Side-chain swaps in a nanobody against a Rhodoferax HAD domain protein

The target was a HAD domain-containing protein from Rhodoferax sp.

Target sequence: MSPKTLIIFLDFDGVMHPHPCFDANMFTQLPLIEEVLREFPSAEIVISSSWRLDSSFQELKRLLSTDIGQRVIGTTPFYHDPKLDHLQNRPTGYVRQWEIERWMSENSSIEAQWVAVDDYPEWFEPNCPNLLVTSAATGFVENDKQTLRDLIMARLS

Starting nanobody, numbered sequentially along the chain: QVQLQESGGGLVQAGGSLRLSCAASGSISNIIAMGWYRQAPGKEREFVATIGKYGLRYYADSVKGRFTISRDNAKNTVYLQMNSLKPEDTAVYYCAVLQRLDGDPPSFTQYWGQGTQVTVSS

A model of the two together, with the target as the first chain:
């Protein structure tokens, strides 16, 4: 049985740090996430954060530890990009999930799996099984590690 | 080190406008965000607005729609346009910059201006 490809979609605000956070505490929760990501080196990373609209791809990679940044293979499309206005089936309401699923359809095999880490569940279908919801007030915390491991393992098995 | 020079504070009637400026100098490489905080007498310092290197803006709910942050990267200067001012906007306004430091993973440090007084009379 072939190993499954897994893509992990990472938001930044409300995940890597509390939101809003515009001080020296920025990315303070990153080491907790990277601990888990290092346990699953075959999983590739795609950035889903609004930061992708304000930073170059190389700048985004440099916000992570070098070994994790090297696993970043892309950024999601932007739902409101005028170049995408020709797409007739863009659903209203689940914006982040649409961006993720669009990236998957364009860039990965049909067998690929995904997990997302995000603090804004309203932009995903209710009870989305691929989503780890963080608290925006804290970002990713110690207790989220096992939830993330469980989501990843369910999709690699 | 980063030095911050604020200007533009003062006294204004309710409903009026002010524009604050803050110029950054010194070791200014890797400034990823510039912004404004404020502190009213007897209260904790609170976030007002920030702008990223390429223009992504965030605002506190209390000022959204009334305040506009902007940035001139060539001058390393951030501006805060404050419209429809209210007496509760009275505070010392502090410029802040967020600098990314080299490292693996990178870390961040923050620099503060000395503050400029904004007073909104009723």
């Amino acid at each position: 049985m072939s190993p499954k490809t897994l893509i992990i979609f990472l938001d930044f605000d409300g995940v890597m740090h509390p939101h809003p956070c515009f001080d020296a505490n920025m990315f303070t929760q990153l080491p907790l996430i990277e601990e888990v990501l290092r346990e699953f080196p075959s999983a590739e990373i795609v950035i889903s954060s609004s930061w992708r609209l304000d930073s170059s791809f190389q700048e985004l990679k440099r916000l992570l530890s070098t070994d994790i940044g090297q696993r970043v293979i892309g950024t999601t499309p932007f739902y409101h990009d005028p170049k995408l206005d020709h797409l007739q089936n863009r659903p209203t309401g689940y914006v982040r999930q649409w961006e993720i699923e669009r990236w998957m359809s364009e860039n990965s095999s049909i067998e690929a799996q995904w997990v997302a880490v995000d603090d804004y569940p309203e932009w995903f279908e209710p009870n989305c099984p691929n989503l780890l919801v963080t608290s925006a007030a804290t970002g990713f915390v110690e207790n989220d590690k096992q939830t993330l491991r469980d989501l990843i393992m369910a999709r690699l098995s | 080190q980063v030095q911050l020079q604020e200007s533009g504070g003062g006294l204004v009637q309710a409903g009026g406008s002010l524009r604050l400026s803050c110029a950054a100098s010194g070791s200014i490489s890797n400034i990823i965000a510039m912004g404004w905080y404020r502190q009213a007498p007897g209260k904790e310092r609170e976030f007002v607005a920030t702008i990223g290197k390429y223009g992504l803006r965030y605002y506190a709910d209390s000022v959204k729609g009334r305040f506009t942050i902007s940035r001139d990267n060539a001058k390393n200067t951030v501006y805060l346009q404050m419209n429809s001012l209210k007496p509760e906007d009275t505070a010392v306004y502090y410029c802040a910059v967020l600098q990314r430091l080299d490292g693996d993973p990178p870390s961040f440090t923050q620099y503060w201006g000395q503050g400029t007084q904004v007073t909104v009379s009723s």

All structures, and all gains or losses in binding, were computed rather than measured.

The first variant combined G55R in CDR2 with T109E in CDR3 and was computed to be favorable. Arg55 kept the hydrogen bond that the glycine's main chain had made to target Asp54 and added packing against target Leu53. Glu109, like the threonine, only grazed target Ala24. Nearby, binder Lys53 gained a main-chain hydrogen bond to Asp54, while binder Tyr54 lost some packing. The added CDR2 contacts may explain the gain, though neither swap was tested alone here. This variant became the parent.

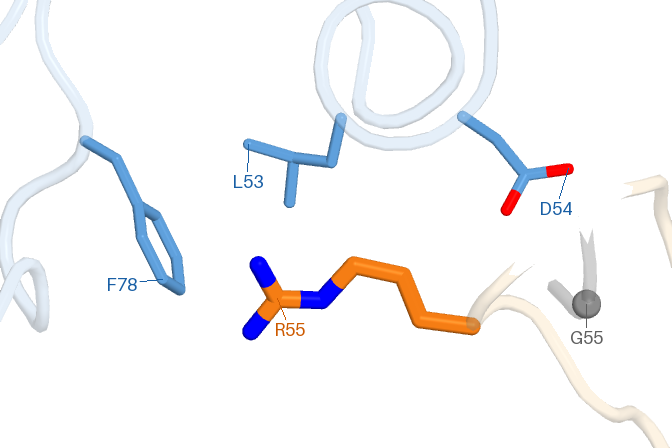
G55R near target Leu53, Asp54 and Phe78, with the old side chain gray, the new one orange and target residues blue. Throughout, dashed lines are the polar contacts of just the one model drawn; a bond that most other predictions lack is treated as absent in the text.

L98G with F108L, both in CDR3, was computed to be strongly unfavorable. In the parent, Leu98 lay against target Asp23 and Met26, and Phe108 covered target Met26, Phe27 and Leu63. The variant could not be placed reliably on the target. Removing one side chain and shrinking the other probably left this largely hydrophobic patch poorly covered.

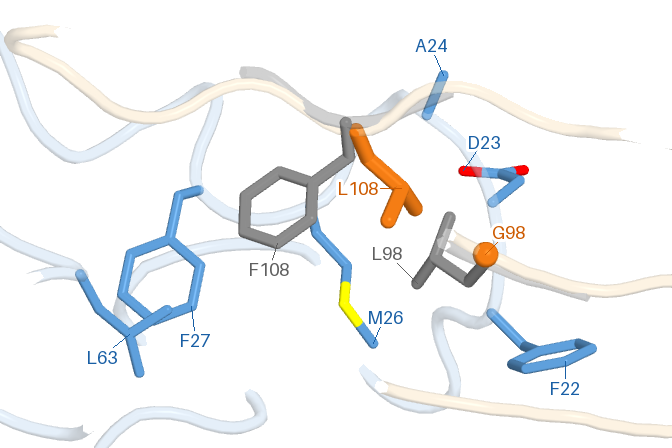
F108L and L98G overlaid on the parent's pose, near target Asp23, Met26, Phe27 and Leu63.

The reversion R55G, paired with R100L in CDR3, was computed to be about neutral. Gly55 kept the main-chain bond to target Asp54 but gave up the packing on Leu53. Leu100 replaced an arginine that had sat close to the like charge of target Arg62, and it packed against target Leu63. A loss in one loop may have offset a gain in the other, or both swaps may have mattered little. The parent was kept.

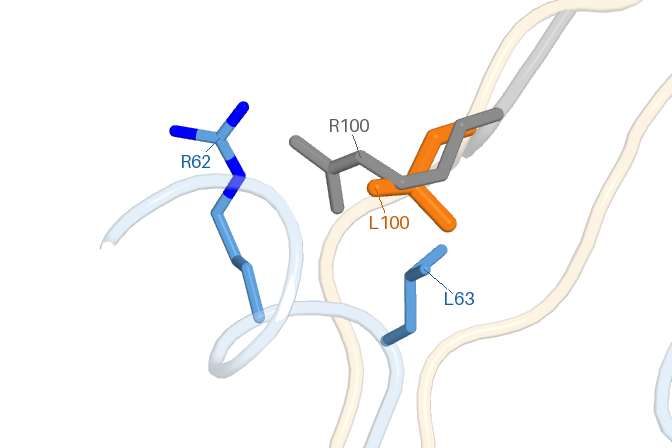
R100L beside target Arg62 and Leu63.

A large unfavorable change was computed for T50S in CDR2 together with F108G. No dependable pose emerged. Thr50 had rested against target Phe22, and serine lacks its methyl group, while glycine removed the whole ring that had spanned target Met26, Phe27 and Leu63. The ring seemed the greater loss, but the pair could not separate the two.

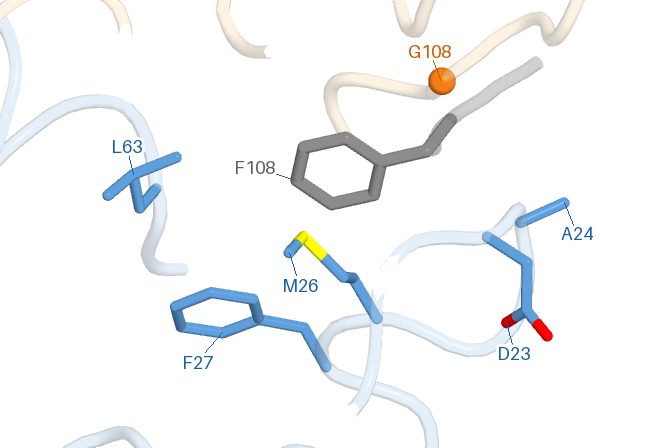
F108G superimposed on the parent's pose, near target Met26, Phe27 and Leu63.

Y58V in CDR2 and R100G were together computed to be very unfavorable. The parent's Tyr58 had hydrogen-bonded to target Asp13 and packed against His19, and valine has neither the hydroxyl nor the reach for that role. Glycine at 100 removed the charge near target Arg62 but may also have loosened CDR3. The pose was too uncertain to read new contacts from.

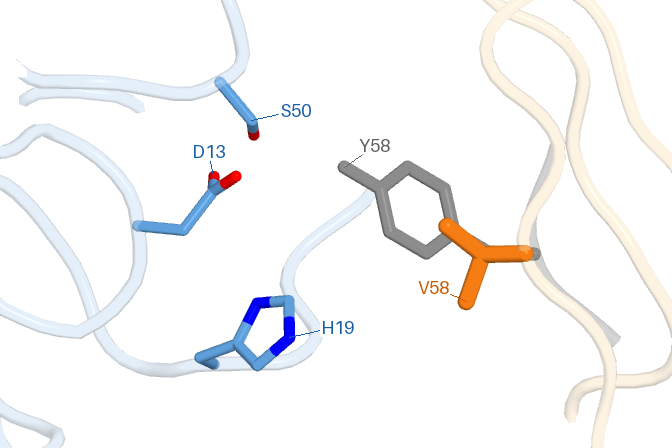
Y58V near target Asp13, His19 and Ser50.

The next variant, L98F with F108M, was also computed to be strongly unfavorable. It put a bulkier side chain against target Asp23 and Met26 and a flexible one where the ring had met Met26, Phe27 and Leu63, and it yielded no trustworthy complex. Both new residues were hydrophobic, which suggested that this patch needed a particular shape as well as a nonpolar surface.

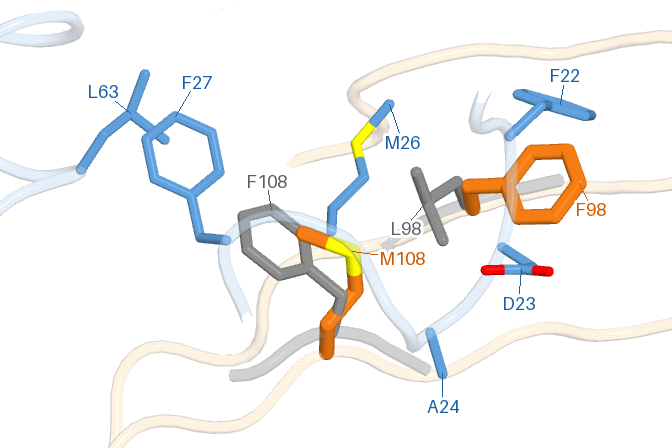
F108M and L98F overlaid on the parent's pose, near target Asp23, Met26, Phe27 and Leu63.

Two CDR2 swaps, G52L and Y54R, were computed to be strongly favorable. Gly52 had hardly reached target Asp54, whereas Leu52 packed against target Trp51. Arg54 kept the tyrosine's packing and main-chain bond to Asp54, and added a hydrogen bond to that residue's backbone and a salt bridge to target Glu59. Binder Arg55 and Arg100 also gained hydrogen bonds, to the backbones of target Leu53 and Arg62 respectively. Both swaps plausibly helped, one covering an aromatic side chain and the other matching an acidic helical surface. This became the new parent.

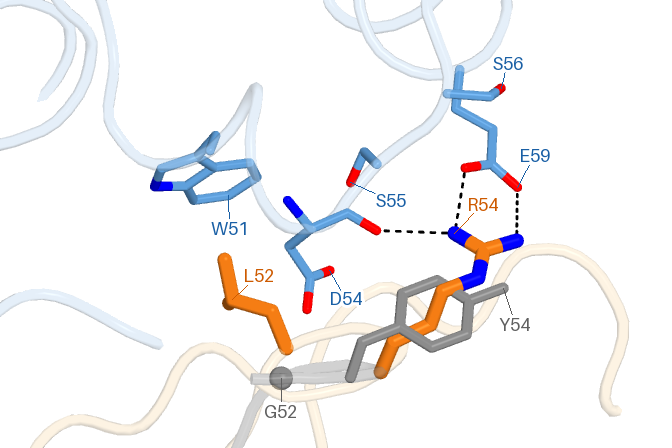
Y54R and G52L near target Trp51, Asp54 and Glu59.

For R54N with L56T, also in CDR2, the computed effect was very unfavorable. Asparagine is short and neutral, so it could not replace the arginine's salt bridge to target Glu59. Threonine offered less hydrophobic surface than Leu56, which had lain across target Ser50, Trp51 and Asp54. Either loss could explain why no clear pose was found.

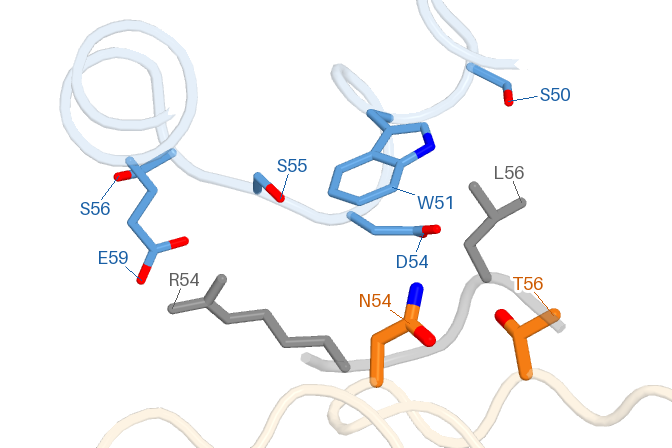
R54N and L56T near target Ser50, Trp51, Asp54 and Glu59.

Combining R54L with D104T in CDR3 was computed to be strongly unfavorable. Leu54 kept the packing and its own main-chain bond to target Asp54, but lost the bond to that residue's backbone and the salt bridge to Glu59. Binder Asp104 had hydrogen-bonded to both the side chain and backbone of target Thr66, while Thr104 only brushed Ser65 and Thr66. Polar anchors were thus lost in two loops at once, and the packing that remained apparently could not compensate.

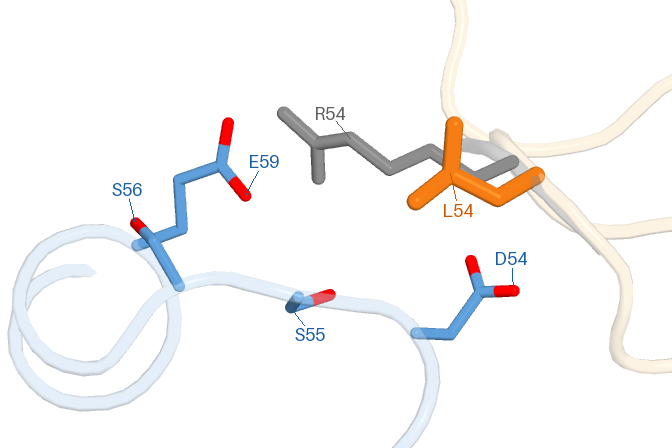
R54L near target Asp54, Ser55, Ser56 and Glu59.

K53G and Y58V, both in CDR2, gave a change computed to be highly unfavorable. Gly53 lost the lysine's salt bridge to target Glu59 and its main-chain bond to Asp54. Val58 still touched target Phe22, but lost the tyrosine's hydrogen bonds to Asp13 and Ser50 and its packing on His19. Binder Leu56 also slipped off Ser50 and Trp51. A few new contacts, including a salt bridge from Arg55 to target Asp54, evidently fell short of replacing these.

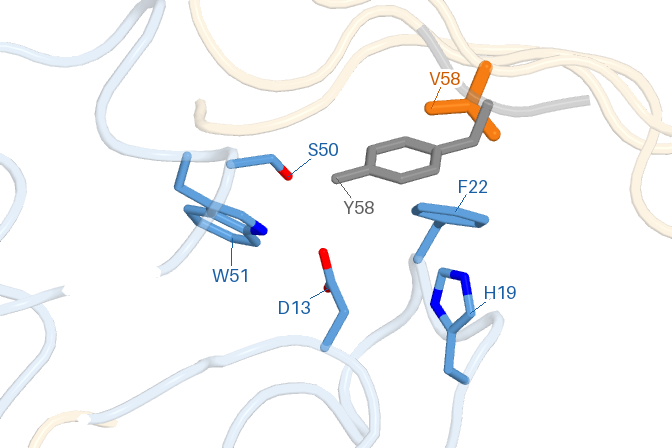
Y58V among target Asp13, His19, Phe22, Ser50 and Trp51.

Y58L with R100P was computed to be unfavorable. Leu58 preserved packing on target His19 and Phe22 but could not hydrogen-bond to Asp13 or Ser50. Pro100 lost the bond to the backbone of target Arg62 and made no lasting contact, and binder Pro105 took over packing on target Leu30 and Leu64 from Pro106. The penalty was milder than in either Val58 variant, perhaps because leucine filled more of the tyrosine's space, although the accompanying swaps differed.

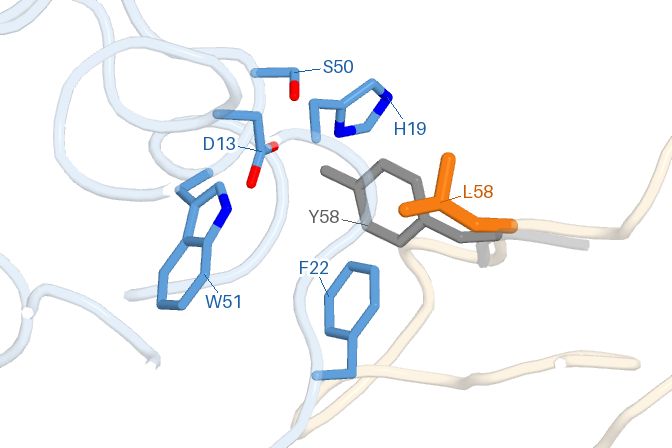
Y58L near target Asp13, His19, Phe22 and Ser50.

A33T in CDR1, together with R100L, was computed to be favorable. Ala33 had made no persistent contact, and Thr33 just reached target Phe22 and Met26. Leu100 gave up the hydrogen bond to the backbone of target Arg62 and lay lightly against Arg62 and Leu63, while binder Leu98 gained packing on Ala24. These small changes did not clearly explain the gain. Removing a positive charge near Arg62 may have helped, but R100L had earlier been part of a neutral pair. Both swaps were carried forward as the parent.

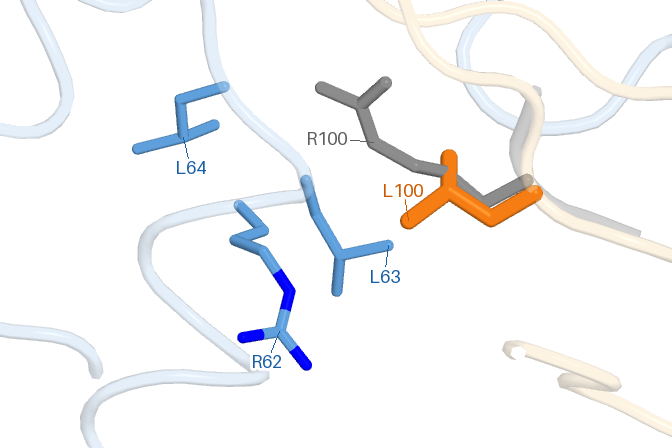
R100L beside target Arg62, Leu63 and Leu64.

The pair L52S and R54D was computed to be strongly unfavorable. Ser52 lost the leucine's packing on target Trp51 and Asp54. The new binder aspartate kept a main-chain bond to target Asp54, but placed a negative charge beside it and lost the salt bridge to Glu59. Binder Lys53 and Arg55 each lost a hydrogen bond too. Charge repulsion and lost packing probably weakened the loop's hold together.

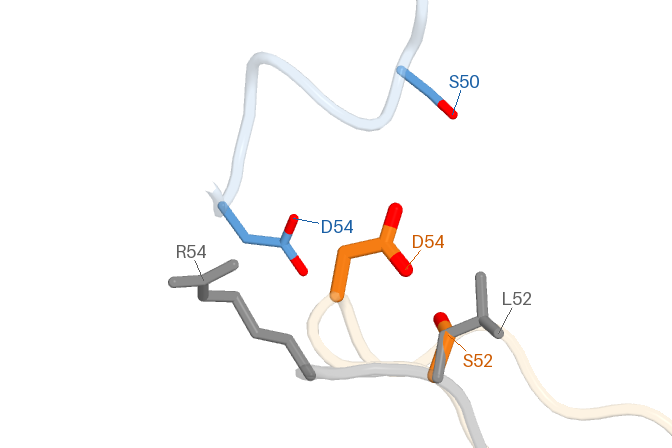
R54D and L52S near target Ser50 and Asp54, with the parent laid onto the variant's pose.

A strongly unfavorable result was computed for L52K with Q110N in CDR3. Lys52 still lay against target Trp51 but no longer packed on Asp54, and binder Leu56 lost its contact with Trp51. Asn110 kept the glutamine's packing on target Asp23 and added packing and a hydrogen bond to the backbone at Ala24. The contacts did not readily account for so large a drop, though partly burying a lysine's charge beside the tryptophan may have been costly.

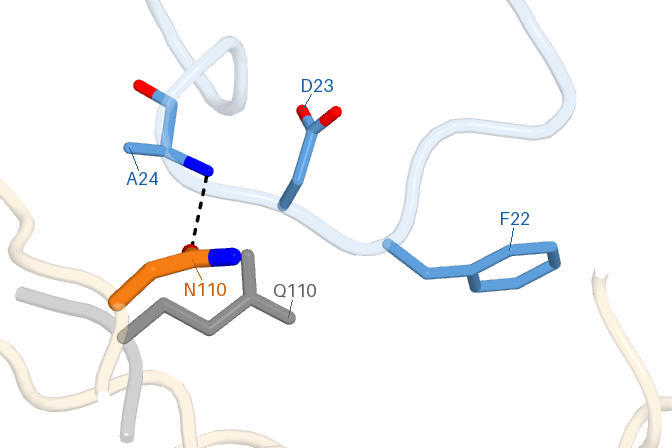
Q110N near target Phe22, Asp23 and Ala24.

Y58R with P105F in CDR3 was computed to be unfavorable. Arg58 packed on target Phe22 but lost the contact with His19 and, despite its positive charge, did not replace the hydrogen bond to Asp13. Pro105 had only skimmed target Ser65, whereas Phe105 packed against Leu30 and Pro31. Next to it, binder Asp104 lost packing on target Thr66 and shifted its bond with that residue's backbone to its own main chain. The new packing apparently did not outweigh these losses, and the parent stood.

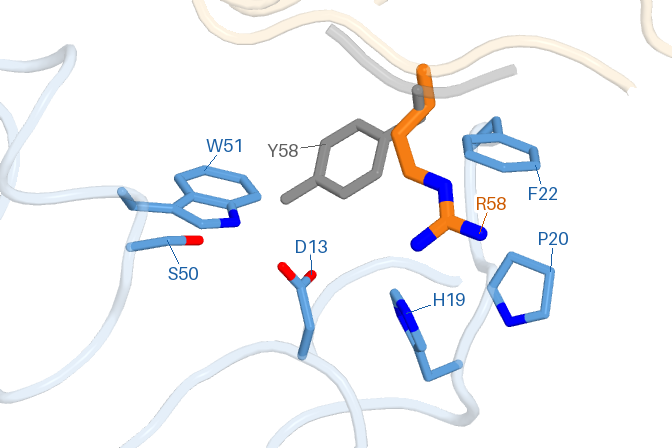
Y58R near target Asp13, His19, Phe22 and Ser50.

The best design overall carried A33T, G52L, Y54R, G55R, R100L and T109E. Relative to the start it was computed to be strongly favorable, and its interface was modelled with confidence.

Final sequence: QVQLQESGGGLVQAGGSLRLSCAASGSISNIITMGWYRQAPGKEREFVATILKRRLRYYADSVKGRFTISRDNAKNTVYLQMNSLKPEDTAVYYCAVLQLLDGDPPSFEQYWGQGTQVTVSS

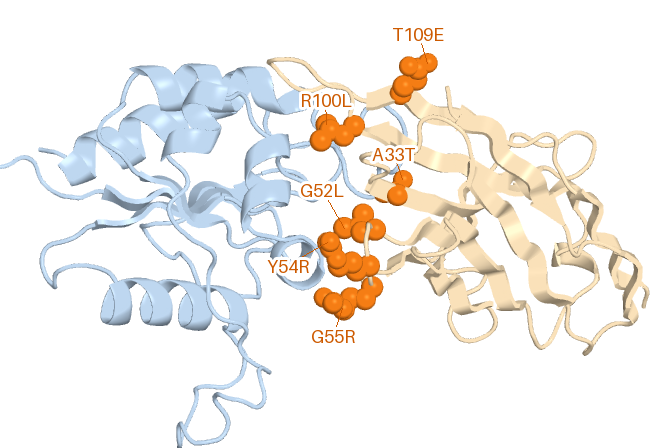
The whole final complex, with the target pale blue, the binder pale orange and the side chains that differ from the start as orange spheres.

Because swaps came in pairs, the preferences at single positions remained inferences. Against the target's acidic Asp54 and Glu59, the predictions favored a basic CDR2, with Lys53 and Arg54 forming salt bridges to Glu59 and the main chain from 53 to 56 hydrogen-bonding to Asp54. Arg55 was less clearly needed. They favored leucines at binder positions 52 and 56 against target Trp51, and tyrosine at 58, whose ring met His19 and Phe22 while its hydroxyl reached Asp13. Binder Phe47 and Thr50 also packed against Phe22.

In CDR3, the predictions favored Leu98 and Phe108 over the patch around target Met26, Phe27 and Leu63, with Pro106 packing alongside and Asp104 bonded to target Thr66. Leucine suited position 100, near target Arg62. They disfavored variants that shrank or reshaped the 98 and 108 pair, put a polar or charged residue at 52, removed the positive charge at 53 or 54, or replaced Tyr58, even when new contacts appeared elsewhere.